The target was a YjbQ family protein from Hungatella.

Target sequence: MFRSDKFSVTELTSEIEAYVQESGIWTGLCVVYSPSVTSGLTITNYHDPKCFDDLQDEMNRLIPTRIDFKHQFDTPSDAAAHVKCSLMNCSISMIITGGKLLRGHSQGIFFVEFDGPRNREYYIKLIKEA

Starting minibinder sequence: SEDEEEKAKAKLRKLAKMMAKARKNHHHHHDDDDDDDEKRRKKKKRKISVEIFPDDDGSFLIVIRFN

Computed backbone of the complex, before any changes:
């Protein structure tokens, strides 16, 4: 079954907004970076979580887990996750203005797991403009 | 000012503790899980840590780790 617990999505929106607010930065940049090669970062619709069922279905349709990937160091799902990761962002950047994160009304910020569960980390750099 | 910068550092450290606590509750909802017996908290618990590294210019690096 291509829908497994190896895929998951974590919403980061409210946490990042809170960090920006409490930082005291009025104008600047917010950069989010994930140093993983089996997960990704994205900004997309946050109103309807069923969008991530569609994301999973389409990513697995485009990049099904196969035993014949040339990358053979680990599992087939790890190899598929490397390719999926390459199609998503390892880094995203956003504008801080008026002491707030500049977002479209429907935009949420997400960490997408392609080969979990795993120990994961991501970084938020809040850069203050002079 | 240095006073405003120090206040921001303190607020961020407090926020990091609150966010680590609150995030445990966020993960227990899994959209594809229809089995009521599978809704218990022991399904996919998350351990979250947050570290905050202020820079001299009022910028910040925040490191979030989870499993």
């Amino acid at each position: 079954m291509f829908r497994s617990d190896k895929f998951s999505v974590t919403e980061l929106t409210s946490e990042i907004e809170a960090y920006v607010q409490e930082s005291g930065i009025w104008t600047g940049l917010c950069v989010v970076y994930s140093p993983s090669v089996t997960s990704g970062l994205t900004i997309t619709n946050y109103h309807d979580p069923k969008c991530f069922d569609d994301l999973q279905d389409e990513m697995n349709r485009l990049i099904p887990t196969r035993i014949d990937f040339k990358h053979q160091f680990d599992t087939p799902s790890d190899a598929a996750a490397h390719v999926k990761c390459s199609l998503m962002n390892c880094s995203i950047s956003m504008i801080i203005t008026g002491g707030k994160l500049l977002r479209g009304h429907s935009q949420g910020i997400f960490f997408v797991e392609f080969d979990g569960p795993r120990n994961r980390e991501y970084y938020i750099k809040l850069i203050k403009e002079a | 000012s240095e006073d405003e910068e120090e206040k921001a550092k303190a607020k961020l450290r407090k926020l990091a503790k609150m966010m680590a606590k609150a995030r445990k509750n966020h993960h227990h909802h899994h959209d594809d899980d229809d089995d009521d017996d599978e809704k218990r908290r022991k399904k996919k618990k998350r351990k979250i840590s947050v570290e905050i590294f202020p820079d001299d210019d009022g910028s910040f690096l925040i490191v979030i780790r989870f499993n």

All structures and effects on binding reported here were computed, and none was measured experimentally.

## Design 1

The starting binder received His26Asp/Gly58Thr/Phe60Gln/Ile62Phe. In its second strand, Phe60 and Ile62 paired with the target backbone and together covered target Tyr19, Ser23 and Leu126; the other two residues made little contact. Predicted binding was far weaker, and the variant could not be placed reliably. Disruption of the strand's packing was a plausible cause.

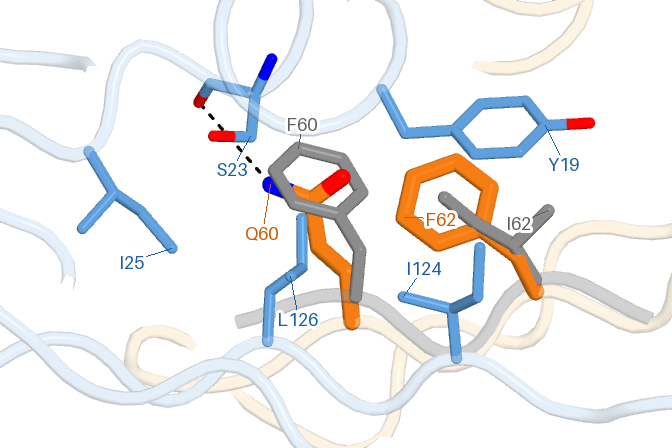
Ile62Phe and Phe60Gln near target Tyr19, Ser23 and Leu126, with old side chains gray, new ones orange and target residues blue. The close-ups each come from a single predicted structure, whose polar contacts are dashed; the text counts only contacts that most of the models share.

## Design 2

Ala16Met/Met19Arg/Arg23Phe/Val50Thr mainly altered the binder's first helix, where Met19 lay against target Glu15 and Tyr19, and Arg23 formed a salt bridge with that glutamate. Predicted binding was reduced. The new arginine hydrogen-bonded to target Tyr19, but the bridge disappeared and the binder shifted, probably loosening the helix's fit.

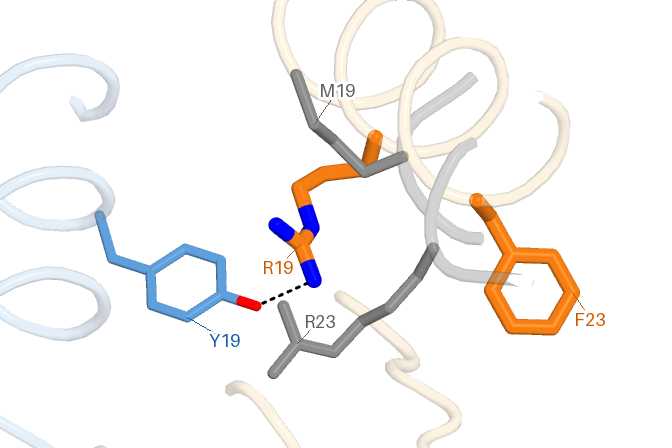
Met19Arg and Arg23Phe near target Tyr19, with the old binder superposed on the new pose.

## Design 3

Arg41Leu replaced a second-helix residue that had no persistent target contact. Predicted binding was essentially unchanged. Leucine found no partner either, consistent with a position outside the interface.

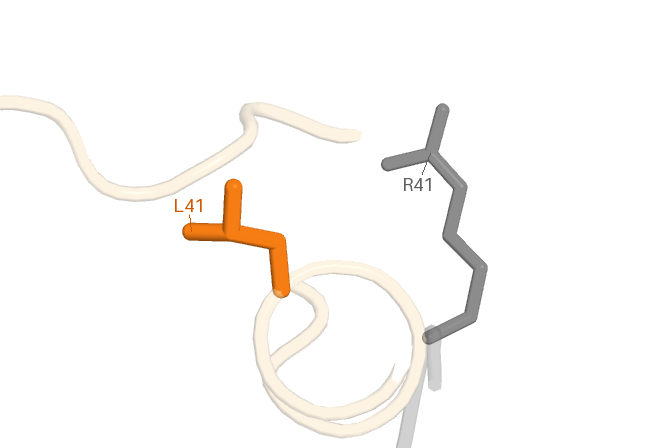
Arg41Leu in superposed binders, with no target residue close enough to draw.

## Design 4

Ala8Lys/His26Asn/Ile64Trp/Asn67Ser involved three interface residues: Ala8 touched target Ser23, Ile64 target Tyr122 and Ile124, and Asn67 target Asn119. The variant was expected to be a much weaker binder. It shifted, losing the contacts of position 8 with target Ser23 and position 64 with target Ile124. Tryptophan may have been too bulky, although its effect was not isolated.

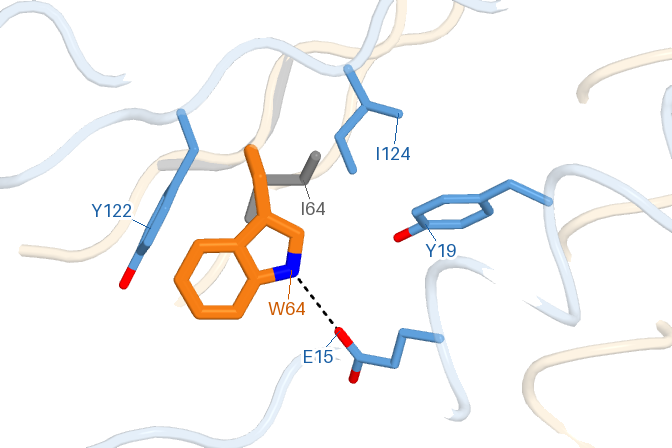
Ile64Trp among target Glu15, Tyr19, Tyr122 and Ile124.

## Design 5

Leu12Met changed a first-helix residue resting on target Tyr19, Glu22 and Ser23. Predicted binding was improved, and this design became the incumbent, the basis for further substitutions. Methionine touched the same residues, so the contacts did not explain the gain; its flexible, unbranched chain may have fitted the target helix more closely.

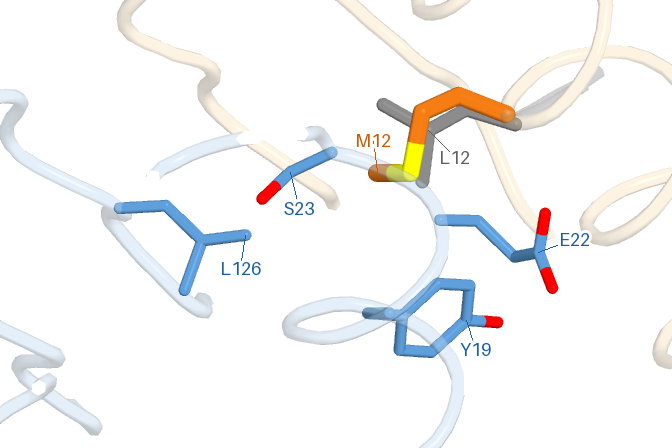
Leu12Met beside target Tyr19, Glu22, Ser23 and Leu126.

## Design 6

Lys44Arg exchanged a second-helix residue lacking any stable target partner. Predicted binding stayed about the same. Arginine also remained unengaged, and binder Met19 lost contact with target Tyr19 at no evident cost.

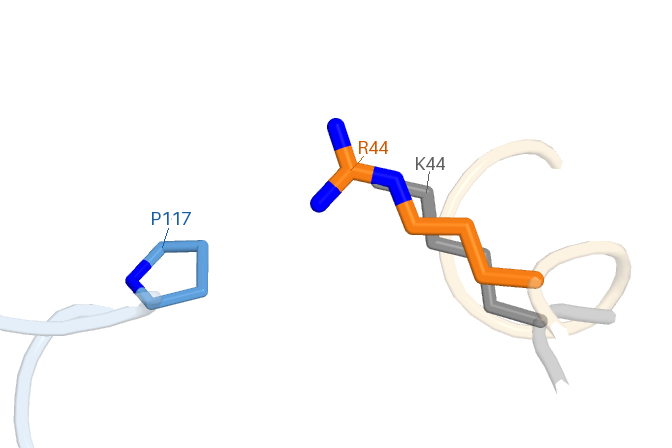
Lys44Arg near target Pro117.

## Design 7

Val63Ile enlarged a second-strand side chain lying against target Tyr123. This left predicted binding effectively unchanged. Isoleucine, also β-branched and hydrophobic, kept that contact and apparently served equally well, while binder Arg46 gained a hydrogen bond to target Thr10.

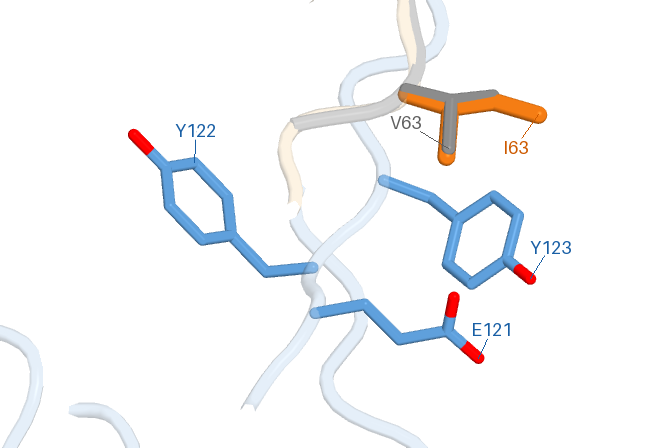
Val63Ile alongside target Glu121, Tyr122 and Tyr123.

## Design 8

Ala8Gln/Lys11Arg/Lys44Arg/Ile64Thr changed the helix residues touching target Ser23 and Glu22, the unengaged Lys44, and the strand residue touching target Tyr122 and Ile124. Predicted binding was similar, and the incumbent was retained. Binder Gln8 hydrogen-bonded to the backbone of target Ser23 and binder Arg11 formed a salt bridge with target Glu22, but threonine lost target Ile124. Gains and losses may have cancelled.

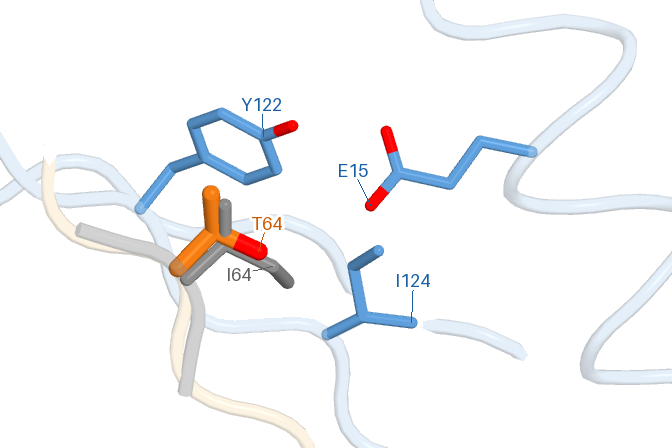
Ile64Thr near target Glu15, Tyr122 and Ile124.

## Design 9

Leu61Lys placed a charge on the second strand, where leucine had spanned target Tyr123 and Lys125. Predicted binding was weaker. The new lysine kept only the tyrosine contact, suggesting lost hydrophobic packing and possibly repulsion from target Lys125.

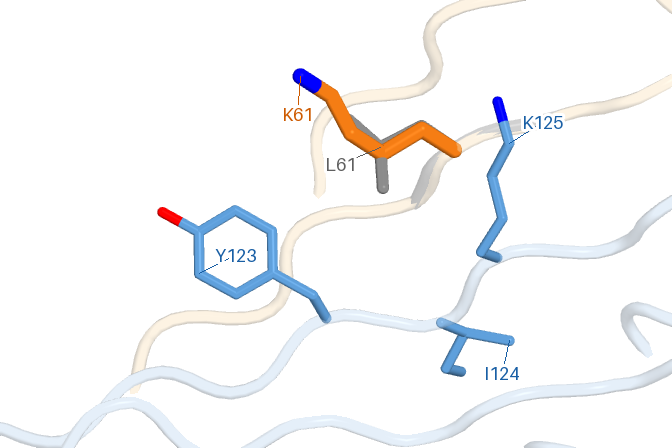
Leu61Lys opposite target Tyr123, Ile124 and Lys125.

## Design 10

Lys11Asn shortened and neutralized a first-helix side chain that leaned on target Glu22. No appreciable change in predicted binding followed. Asparagine preserved the contact, implying that the lysine's charge had contributed little.

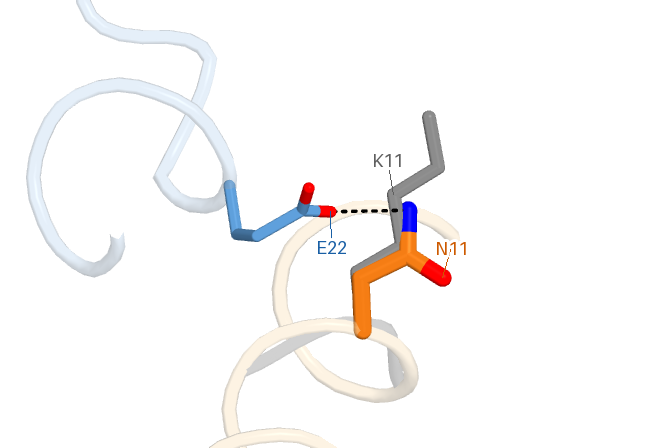
Lys11Asn beside target Glu22.

## Design 11

Ile64Leu substituted an isomer for the strand residue packed against target Tyr122 and Ile124. Predicted binding was reduced. Leucine kept both contacts and the backbone hydrogen bond, leaving no obvious local explanation. Losing β-branching, which favors strands and was retained by threonine in design 8, may have mattered.

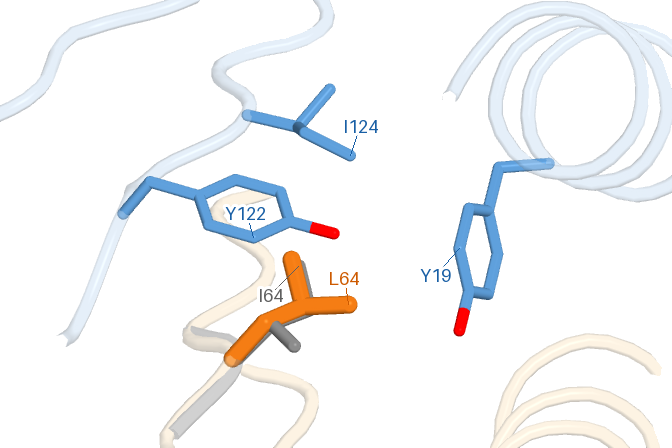
Ile64Leu among target Tyr19, Tyr122 and Ile124.

## Design 12

Lys11Arg/Lys44Arg/Lys45Phe/Phe66Ile altered two unengaged lysines and two interface residues: Lys11 touched target Glu22, and Phe66 touched target Phe111, Arg120 and Tyr122. Predicted binding was stronger, and all four substitutions joined Leu12Met in the incumbent.

Binder Arg11 formed a salt bridge with target Glu22 and hydrogen-bonded to its backbone, while binder Arg46 reached the backbone of target Arg118. Isoleucine lost the phenylalanine's packing but kept its backbone pairing with target Arg120. The polar gains may have outweighed this loss, but no single substitution could be credited: Lys44Arg had been neutral alone, and Lys11Arg had appeared in the neutral design 8.

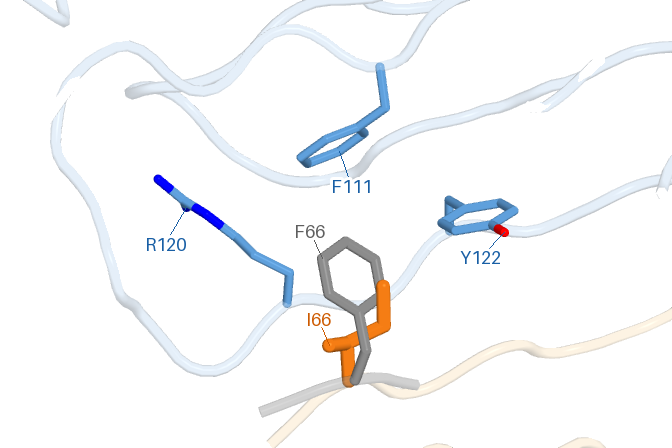
Phe66Ile near target Phe111, Arg120 and Tyr122.

## Design 13

Met12Trp/Arg23His/Arg46Tyr/Ile66Ser came next. Binder Met12 had covered target Tyr19, Glu22 and Ser23, Arg23 had only grazed the target, and Arg46 and Ile66 had hydrogen-bonded to its backbone. Predicted binding was greatly reduced. Histidine and serine added hydrogen bonds, but tyrosine lost the bond to target Arg118 and the binder moved, perhaps to accommodate tryptophan.

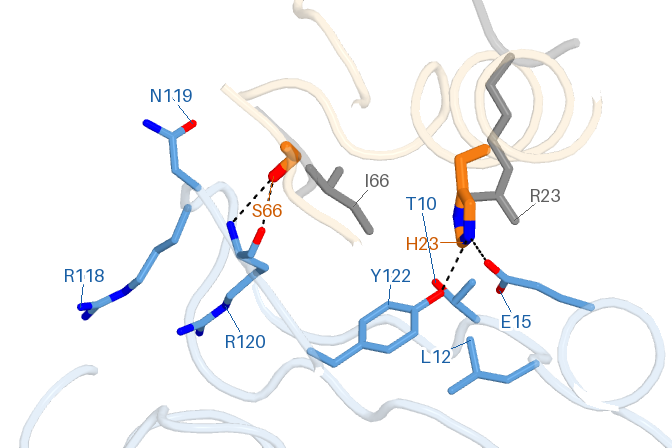
Ile66Ser and Arg23His with target residues including Glu15, Arg120 and Tyr122.

## Design 14

Ala8Ser/Met12Gly/Ile62Ser/Ile64Glu replaced a peripheral alanine and three hydrophobic residues whose partners included target Tyr19, Tyr122, Ile124 and Leu126. A far weaker binder was predicted, with no dependable binding mode. Small or polar replacements probably could not cover this nonpolar surface.

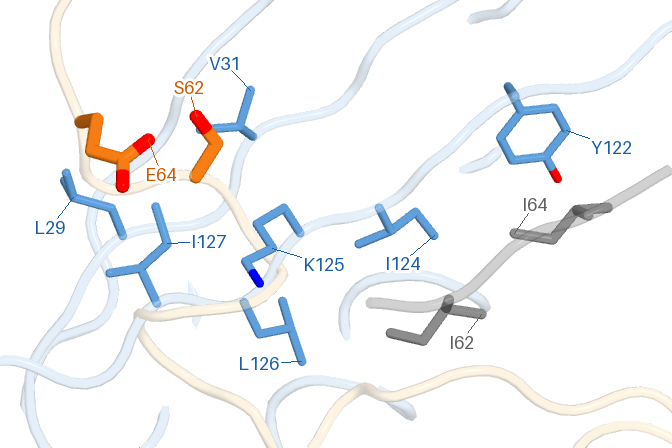
Ile62Ser and Ile64Glu superposed on the earlier pose, near target Tyr122, Ile124 and Leu126.

## Design 15

Ser59Trp/Val63Phe/Arg65Ile/Ile66Asp changed second-strand residues that had engaged target Lys128, Tyr123, Glu121 and Arg120, respectively. Predicted binding was much weaker, and the binder's placement became uncertain. Added bulk, removal of the salt bridge to target Glu121 and aspartate's poor strand propensity could each have contributed.

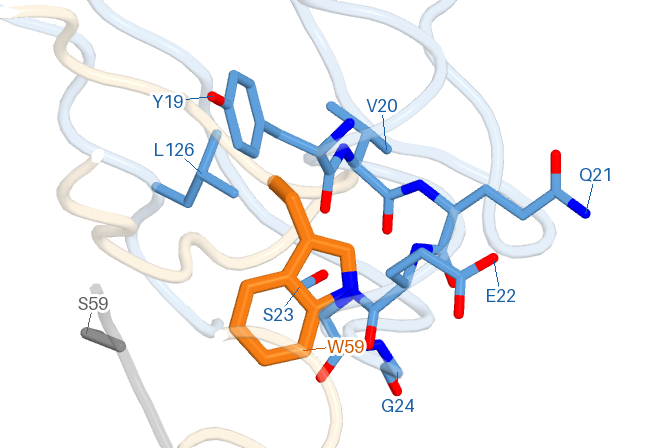
Ser59Trp superposed on the earlier pose, near target Glu22, Ser23, Gly24 and Leu126.

## Design 16

Ile62Met altered the central strand residue seated against target Tyr19, Ile124 and Leu126. This substitution alone sharply reduced predicted binding. Methionine reached target Glu15 instead of Leu126, and the binder shifted, breaking the hydrogen bonds from its Ser59 and Phe60 to the target backbone. The compact, branched isoleucine probably held this end of the strand in place.

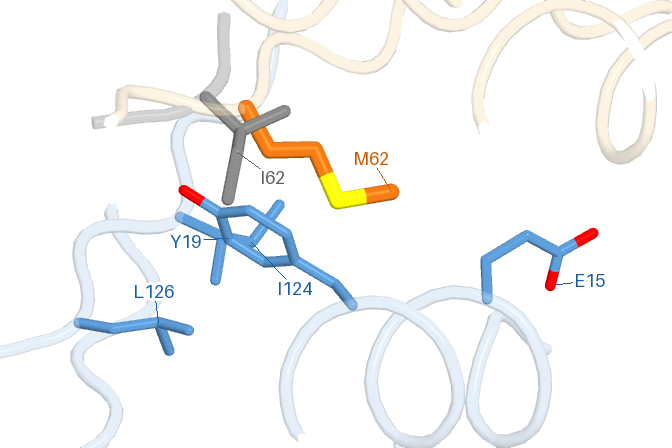
Ile62Met among target Glu15, Tyr19, Ile124 and Leu126.

## Design 17

Glu5Gln/Ala8Asp/Ile64Met/Asn67Arg affected two marginal helix positions, the isoleucine on target Tyr122 and Ile124, and the asparagine on target Asn119. The variant was expected to be a weaker binder. Aspartate touched target Ser23 and arginine kept the terminal contact, but methionine lost target Ile124, again compatible with a preference for β-branching at binder position 64.

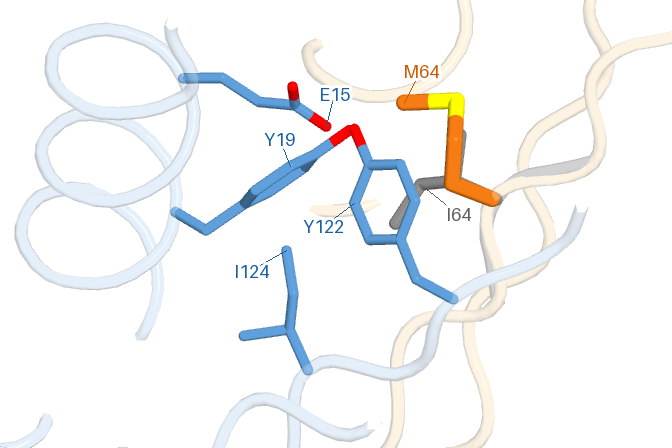
Ile64Met near target Glu15, Tyr19, Tyr122 and Ile124.

## Design 18

Leu15Gly/Arg23Ala/Asp57Ala/Leu61Glu replaced two peripheral residues and two leucines: Leu15 lay on target Ala18, Tyr19 and Glu22, and Leu61 on target Tyr123 and Lys125. Predicted binding was far weaker. Glutamate formed a salt bridge with target Lys125, but binder Asp55 lost its own, and the contact with target Tyr123 disappeared. Glycine gave up nearly all of the leucine's packing and may also have destabilized the helix.

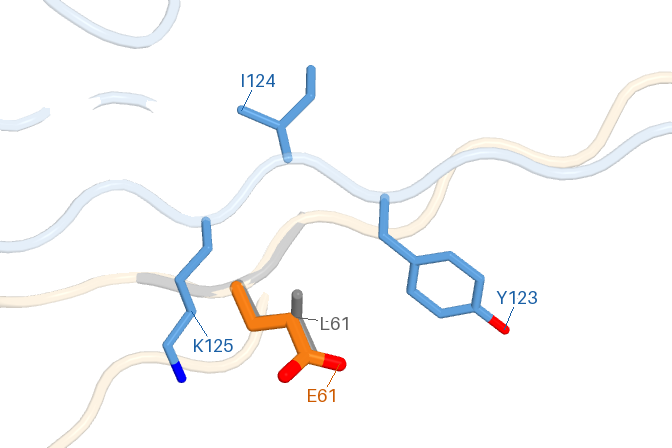
Leu61Glu opposite target Tyr123, Ile124 and Lys125.

## Design 19

Met19Ser/Leu61Val/Arg65Phe/Ile66Val changed the binder's partners for target Glu15, the Tyr123 and Lys125 pair, Glu121 and Arg120, respectively. Predicted binding was reduced. Serine hydrogen-bonded to target Tyr19 and binder Val66 kept its backbone pairing, but binder Val61 no longer reached target Tyr123, and phenylalanine could not form the salt bridge to target Glu121. These losses probably outweighed the added bond.

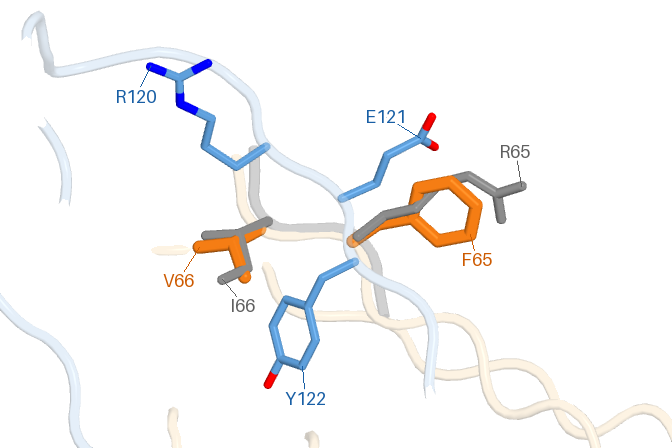
Ile66Val and Arg65Phe beside target Arg120, Glu121 and Tyr122.

## Final design and target preferences

Design 12 was the best overall. It carried Lys11Arg/Leu12Met/Lys44Arg/Lys45Phe/Phe66Ile, its interface was modelled with confidence, and its predicted binding was far stronger than that of the starting binder.

Final sequence: SEDEEEKAKARMRKLAKMMAKARKNHHHHHDDDDDDDEKRRKKRFRKISVEIFPDDDGSFLIVIRIN

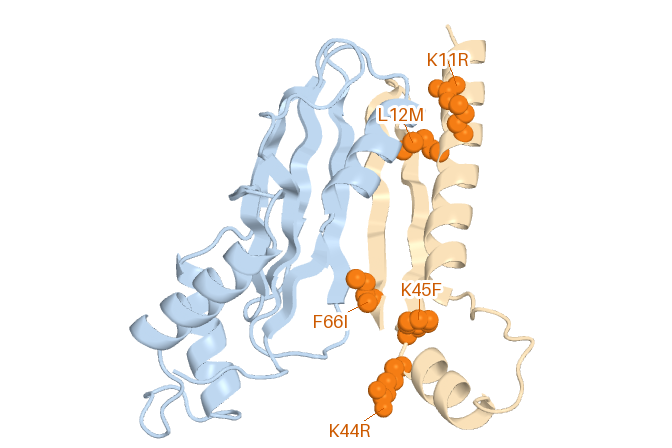
The final complex, with the target pale blue, the binder pale orange and side chains differing from the start as orange spheres.

The predictions favored a binder strand paired with the backbone of target Arg120, Tyr122, Ile124 and Leu126. Along the binder, they favored isoleucine at 62 and 64, leucine at 61 to span target Tyr123 and Lys125, and valine or isoleucine at 63; position 66 did not require an aromatic ring. Salt bridges from binder Asp55 and Arg65 to target Lys125 and Glu121 flanked this packing.

Against the target helix around Tyr19 and Glu22, the preferred binder presented hydrophobic Met12, Leu15 and Met19 beside Arg11, although only Leu12Met improved predicted binding in isolation. The predictions disfavored lysine at 61, methionine at 62 and leucine at 64 individually, as well as combinations that put glycine in the helix face or bulky aromatics at 12, 62 or 64. Extra hydrogen bonds did not rescue designs that shifted on the target, and single substitutions in the second helix made little difference.